Side-chain replacements in a nanobody against a carrier domain-containing protein

The nanobody covers a patch of helices and loops on its target, a carrier domain-containing protein, where exposed aromatic and aliphatic side chains sit among polar and acidic ones. All structures and binding effects described here are computed predictions, with no laboratory measurement behind them.

Target sequence: MHAGPGTPPDRAEVLTMLAAFGQRAAETVPEELGSLELTWLIAEFEQRYGIELDLDDERFGAVRTVDDATALLRAAVLADRAGARP

Starting nanobody: EVQLVESGGGLVQAGGSLRLFCAASGFTLSDYVTAWLRQAPGKRREWVAMINPGGSAKYADSVKDRFTISRDNAKNTVSLQMNSLKPEDTAIYFCAAMNIFAGPGSEQSDHWGQGTQVTVSS

The predicted pose of the binder on its target:
């Protein structure tokens, strides 16, 4: 049974990954992300999905919210499943 | 005002041990999530371990059972005990802290140290 690595994360899954950073409830995660939170999220995503993200400083700085992060990670999974570079 | 300073890095042989320290000034670590992250040359920064205000710890799978994070509230420090070191543990190790009690609309403040080099020779 597949456990989500081939399915793009939705916003709720992204919030769950971010909440794990502080072992806090997902509803307490703010919409704006700090750089440490984003670093954690990328690392958690790469471990769970087996996909390596190659973000330069510009792309990293463009991810400011949970919605931004969700879009980025969803695109990475979809590109990976299509055989493109994420 | 706010400062995190890492120490304890160095050169060590594979299979050896090393202990890193992170000292905070200008804020109280026990109110923050404190994390160790690492960055190897040519690679992205990855998280290693974290400890929350309540003292619970979480580890990356690659270091689980080899590394231990702990906090000394009296000294306002966090440490990372690294055992059974491998060449792939070679990296700059960073201490970072985030205040998880900041409410909505509060400015998110991440504090990072300058990093300490750990080199594990084969």
């Amino acid at each position: 049974m597949h456990a989500g690595p081939g399915t793009p994360p939705d916003r709720a899954e992204v919030l769950t990954m971010l909440a794990a950073f502080g072992q806090r409830a997902a509803e307490t995660v703010p919409e704006e992300l700090g750089s440490l939170e984003l670093t954690w999220l990328i690392a958690e995503f790469e471990q769970r999905y087996g996909i390596e993200l190659d973000l330069d400083d510009e792309r990293f700085g463009a991810v400011r919210t949970v919605d931004d992060a969700t879009a980025l990670l969803r695109a990475a999974v979809l590109a990976d499943r299509a055989g493109a570079r994420p | 005002e706010v400062q995190l300073v890492e120490s304890g890095g160095g050169l060590v042989q594979a299979g050896g041990s090393l202990r890193l320290f992170c000292a905070a000034s200008g804020f109280t670590l026990s109110d923050y999530v404190t994390a160790w992250l690492r960055q190897a040359p040519g690679k992205r920064r990855e998280w290693v371990a974290m400890i929350n205000p309540g003292g619970s710890a979480k580890y990356a799978d690659s270091v689980k059972d080899r590394f231990t994070i702990s906090r000394d509230n009296a000294k306002n420090t966090v440490s990372l005990q690294m055992n059974s070191l491998k060449p792939e543990d070679t990296a700059i190790y960073f201490c970072a802290a985030m205040n998880i009690f900041a409410g909505p609309g509060s400015e998110q403040s991440d504090h990072w140290g300058q990093g300490t080099q750990v080199t594990v020779s084969s």

Numbering runs sequentially along each chain, without an antibody scheme. Initially, binder V33, M50 and M98 surround target F21, and binder W47 lies against target W40 and A43. Binder D110 hydrogen bonds to target S35 and L36, while binder R44 forms a salt bridge with target E46.

Following A35G in CDR1, S56Y in CDR2 and I100T in CDR3, the complex is predicted to be less stable. Originally, A35 has no steady contact, S56 grazes target Q23, and I100 grazes target G22 and R24. The variant has no reliable docking arrangement to explain the loss, and the starting nanobody remains the working design.

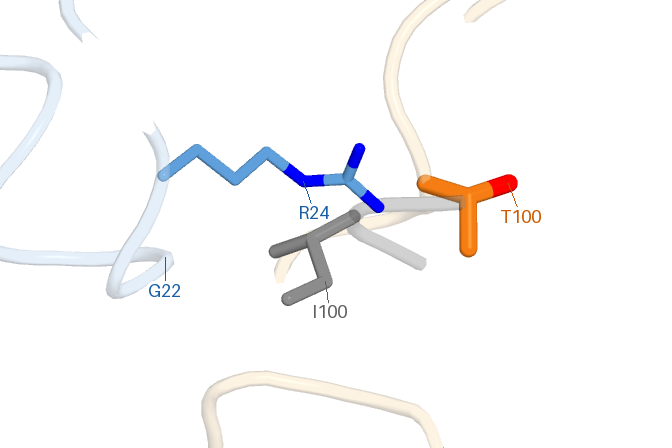
I100T near target G22 and R24, with the old side chain gray, the new one orange and target residues blue. Dashes in these pictures mark polar contacts in a single prediction; the description keeps to bonds found in a majority of the models.

The A97V mutant, in CDR3, is expected to bind about as well as the working design. Either side chain only brushes target L36, so the added bulk seems to gain nothing. Binder R44 loses a hydrogen bond to the target L53 backbone, and A97 stays.

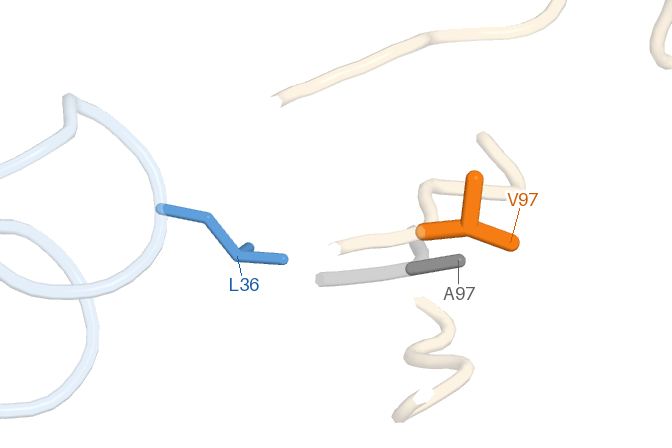
A97V beside target L36.

Under M50V in CDR2 and M98G in CDR3, the modelled interface is about as strong as before. V50 barely reaches target F21 and W40, where M50 packs, and G98 trades packing against target F21 and E37 for a light touch on L36. The contacts do not explain why this costs so little. Neither replacement is kept.

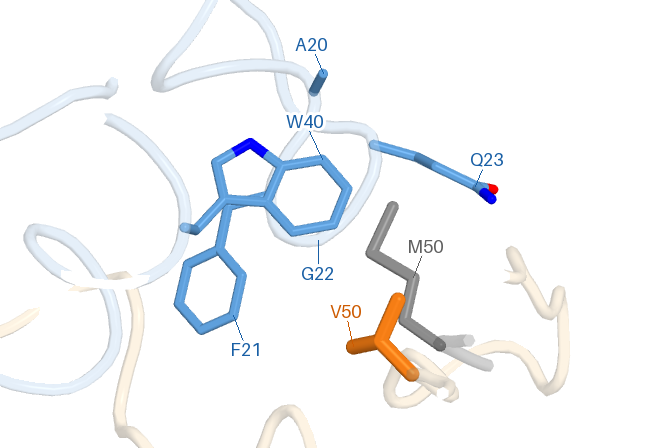
M50V with target F21, Q23 and W40.

Following D110E in CDR3, the predicted complex is more stable. Glutamate preserves the hydrogen bonds to target S35 and the backbone of S35 and L36, and packs against G34 as well as L36. Its extra methylene probably allows a closer fit at the start of this helix, where backbone NH groups suit a carboxylate. E110 enters the working design.

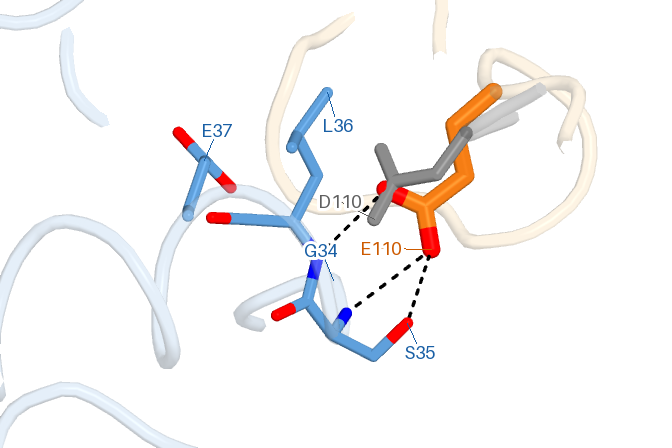
D110E with target G34, S35 and L36.

The mutant combining A35Y with the CDR3 replacements E107D and E110I is predicted to bind far less avidly, and is dropped. It cannot be placed confidently on the target. Isoleucine lacks the hydrogen-bonding carboxylate, and tyrosine might crowd target L36, which A35 just touches. E107 has no steady contact to lose, but the three effects cannot be separated.

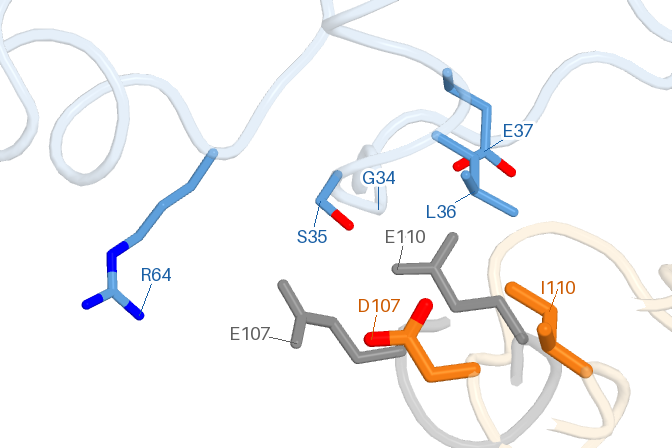
E110I and E107D with target S35, L36 and R64.

Under E110H alone, the computed interface becomes weaker, and no dependable binding geometry emerges. Histidine is presumably a poor substitute for a carboxylate against the backbone of target S35 and L36. E110 stays.

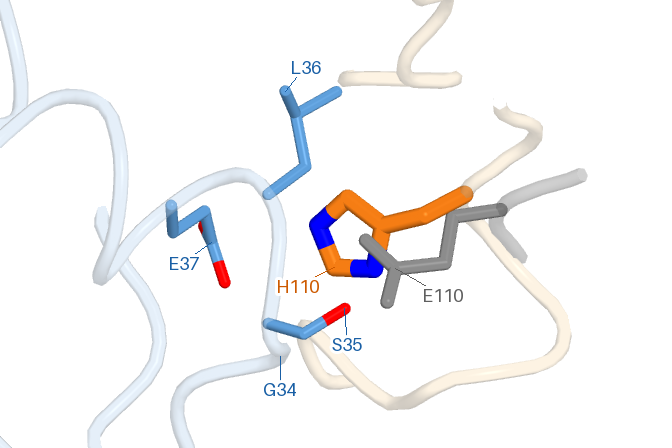
E110H with target G34, S35 and L36.

Following K58T in CDR2 and M98Q, the complex is predicted to be far more stable. T58 gives up a salt bridge to target E44 and most contact with W40. Q98 retains methionine's packing against target F21, adds L36, and hydrogen bonds to both the side chain and backbone of E37. Binder A35 and W47 also settle against target L36, and binder N52 bonds to the target G22 backbone, although binder L37 and E110 lose some packing. An amide plausibly suits this partly polar site, but neither replacement is tested alone. Both are carried forward.

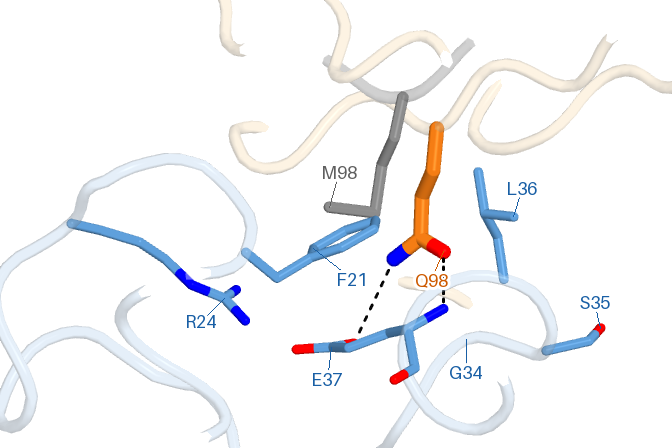
M98Q with target F21, L36 and E37.

The A97L mutant is expected to bind less avidly than the working design and is set aside. Leucine, like alanine, only skims target L36, so the contacts offer no explanation. The nanobody may have room here for valine but not leucine.

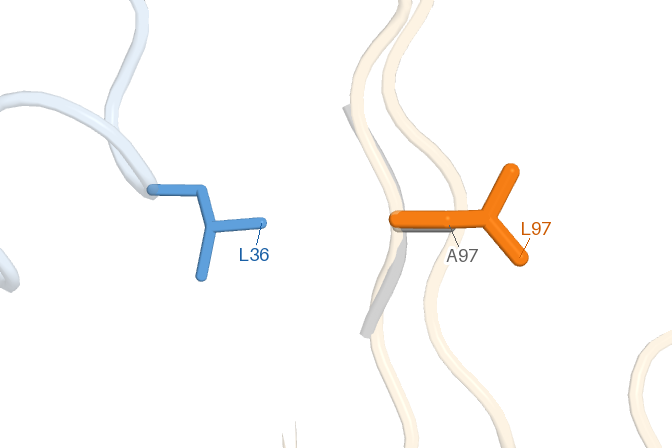
A97L beside target L36.

Under V33F in CDR1, with P104K and E110Y in CDR3, the predicted interface becomes far weaker and the placement uncertain. In the working design, these positions respectively touch target F21, rest against target E32 and L33, and hydrogen bond to target S35. Larger side chains could disrupt any of these contacts, and none is adopted.

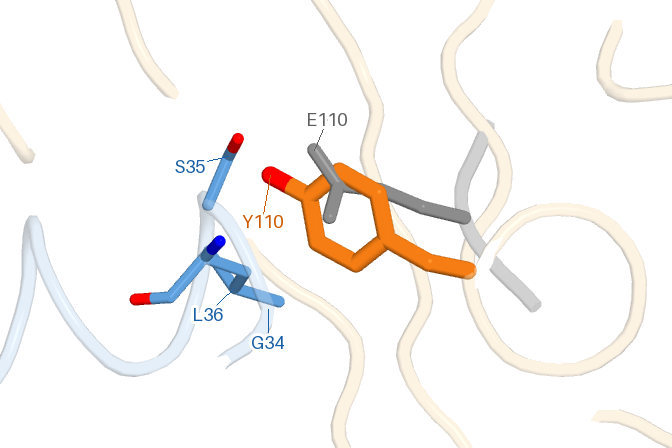
E110Y with target G34, S35 and L36.

Following G54N in CDR2, with I100V and A102L in CDR3, the modelled complex is more stable. N54 gains a faint contact with target Q23, V100 keeps target F21 and R24 but leaves G22, and position 102 still has no steady partner. Binder Q98 adds packing against target E37, while binder E110 loses its bond to the target S35 side chain. These small shifts single out no cause. All three replacements join the working design.

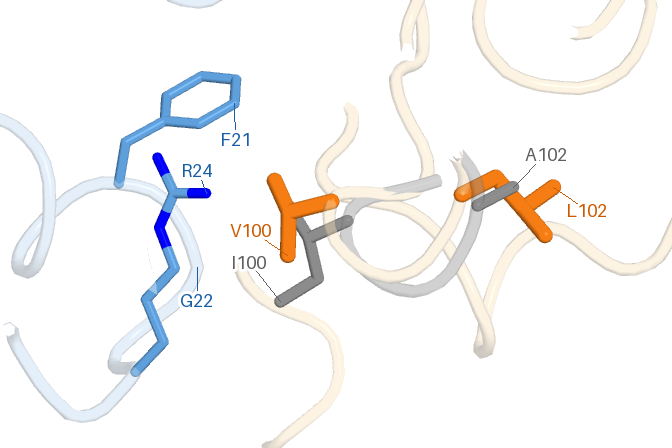
I100V and A102L with target F21, G22 and R24.

The V100Y mutant is predicted to bind less avidly. Tyrosine contacts target G22 and R24 but loses F21, suggesting that a compact aliphatic group fits better against that ring. New hydrogen bonds from binder N54 and S56 to target Q23 do not compensate, and V100 stays.

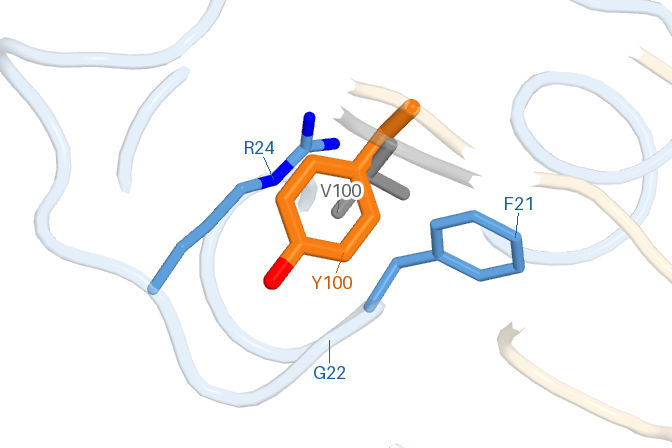
V100Y with target F21, G22 and R24.

Under N54G, P104V and E110D, the computed interface becomes weaker. G54 loses the light touch on target Q23, V104 keeps target E32 but not L33, and D110 bonds to the target S35 side chain instead of the S35 and L36 backbone. Any of these losses could contribute, and the variant is discarded.

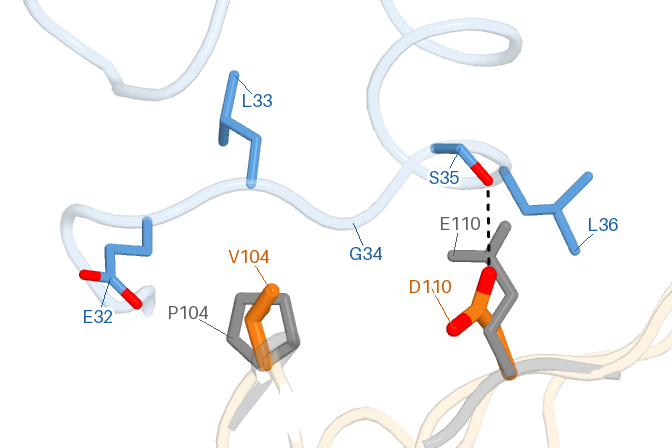
E110D and P104V with target E32, L33, S35 and L36.

Following V33I, V100I and P104T, the complex is predicted to be far less stable, so the working design stands. All three positions keep their partners, and I33 adds target G22. Elsewhere, binder N52, D61 and Q98 lose packing against target Q23, Q47 and E37, respectively. Altered loop shapes might be responsible, but the contacts hardly explain so large a drop.

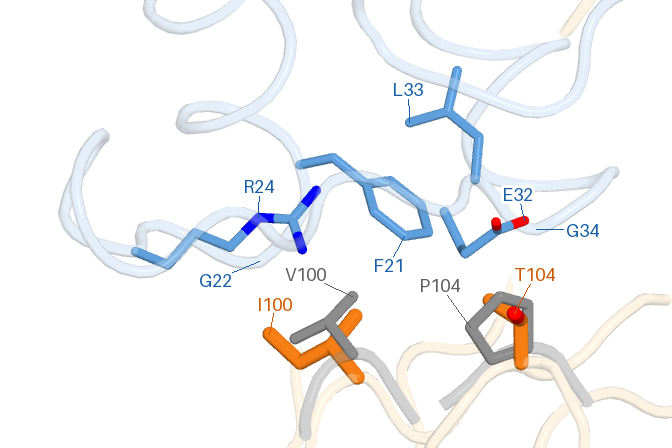
P104T and V100I with target F21, R24, E32 and L33.

The V33L mutant is expected to bind far less avidly and is not retained. Leucine still meets target F21, but binder W47 loses target L36 and T39, and binder Q98 also loses L36. The longer side chain may shift the nanobody off this hydrophobic patch, outweighing new hydrogen bonds to target Q23.

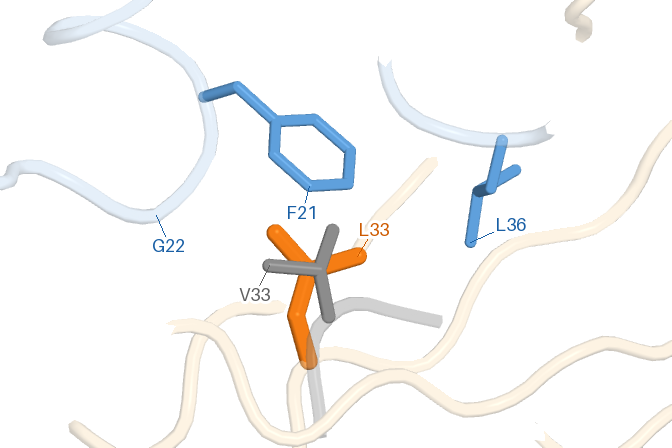
V33L with target F21, G22 and L36.

Under E110I alone, the modelled interface becomes weaker. Isoleucine lies against target G34 and L36 but forfeits the backbone hydrogen bonds to S35 and L36. Packing apparently cannot replace them, so E110 remains.

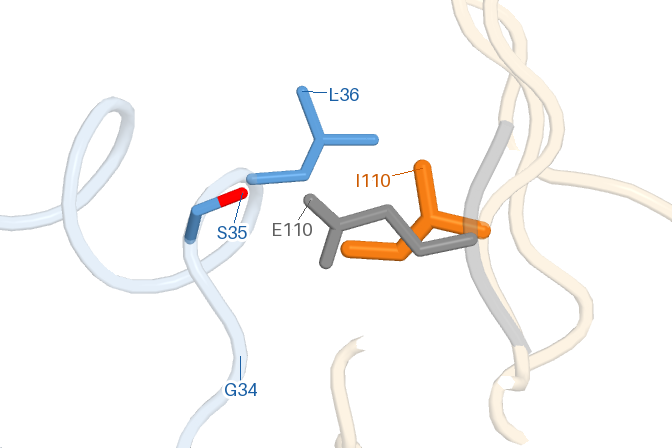
E110I with target G34, S35 and L36.

Following E110D alone, the predicted complex is less stable. Aspartate bonds to the side chain and backbone of target S35 but misses the L36 backbone, and binder D61 loses packing against target Q47. As in the earlier comparison of these acids, glutamate's reach seems useful, and it is kept.

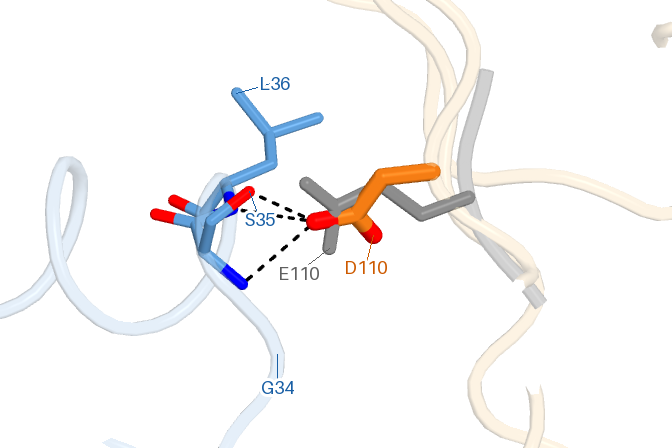
E110D with target G34, S35 and L36.

The best design overall carries G54N, K58T, M98Q, I100V, A102L and D110E. It is predicted to bind far better than the starting nanobody, with a confidently modelled interface.

Final nanobody: EVQLVESGGGLVQAGGSLRLFCAASGFTLSDYVTAWLRQAPGKRREWVAMINPNGSATYADSVKDRFTISRDNAKNTVSLQMNSLKPEDTAIYFCAAQNVFLGPGSEQSEHWGQGTQVTVSS

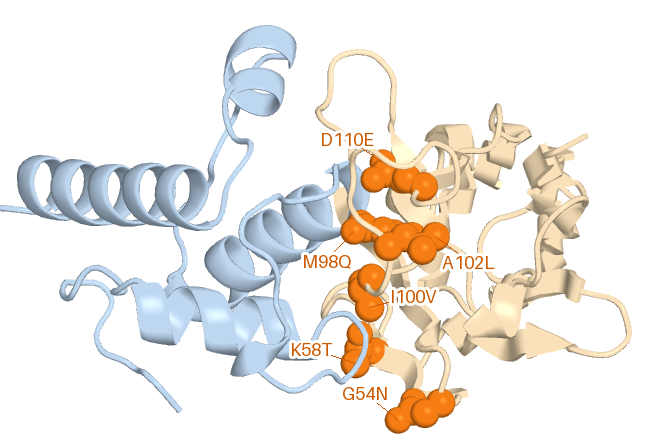
The final complex, with the target pale blue, the binder pale orange and side chains that differ from the start as orange spheres.

The predictions favor a binder that covers target F21, L36 and W40 while hydrogen bonding to the helix start at S35 to E37. On the binder, that means valine at 33, a compact aliphatic residue at 100, glutamate at 110, and glutamine at 98, the last supported only together with T58. Binder W47, M50 and W112 supply hydrophobic packing, P104 rests against the target's E32 and L33, and binder R44 pairs with target E46 and E52, although none is tested individually. The predictions argue against leucine at 33 or 97, tyrosine at 100, and shortening or removing the acid at 110. Extra hydrogen bonds to target Q23 appear to be a poor trade for contacts around F21 and L36.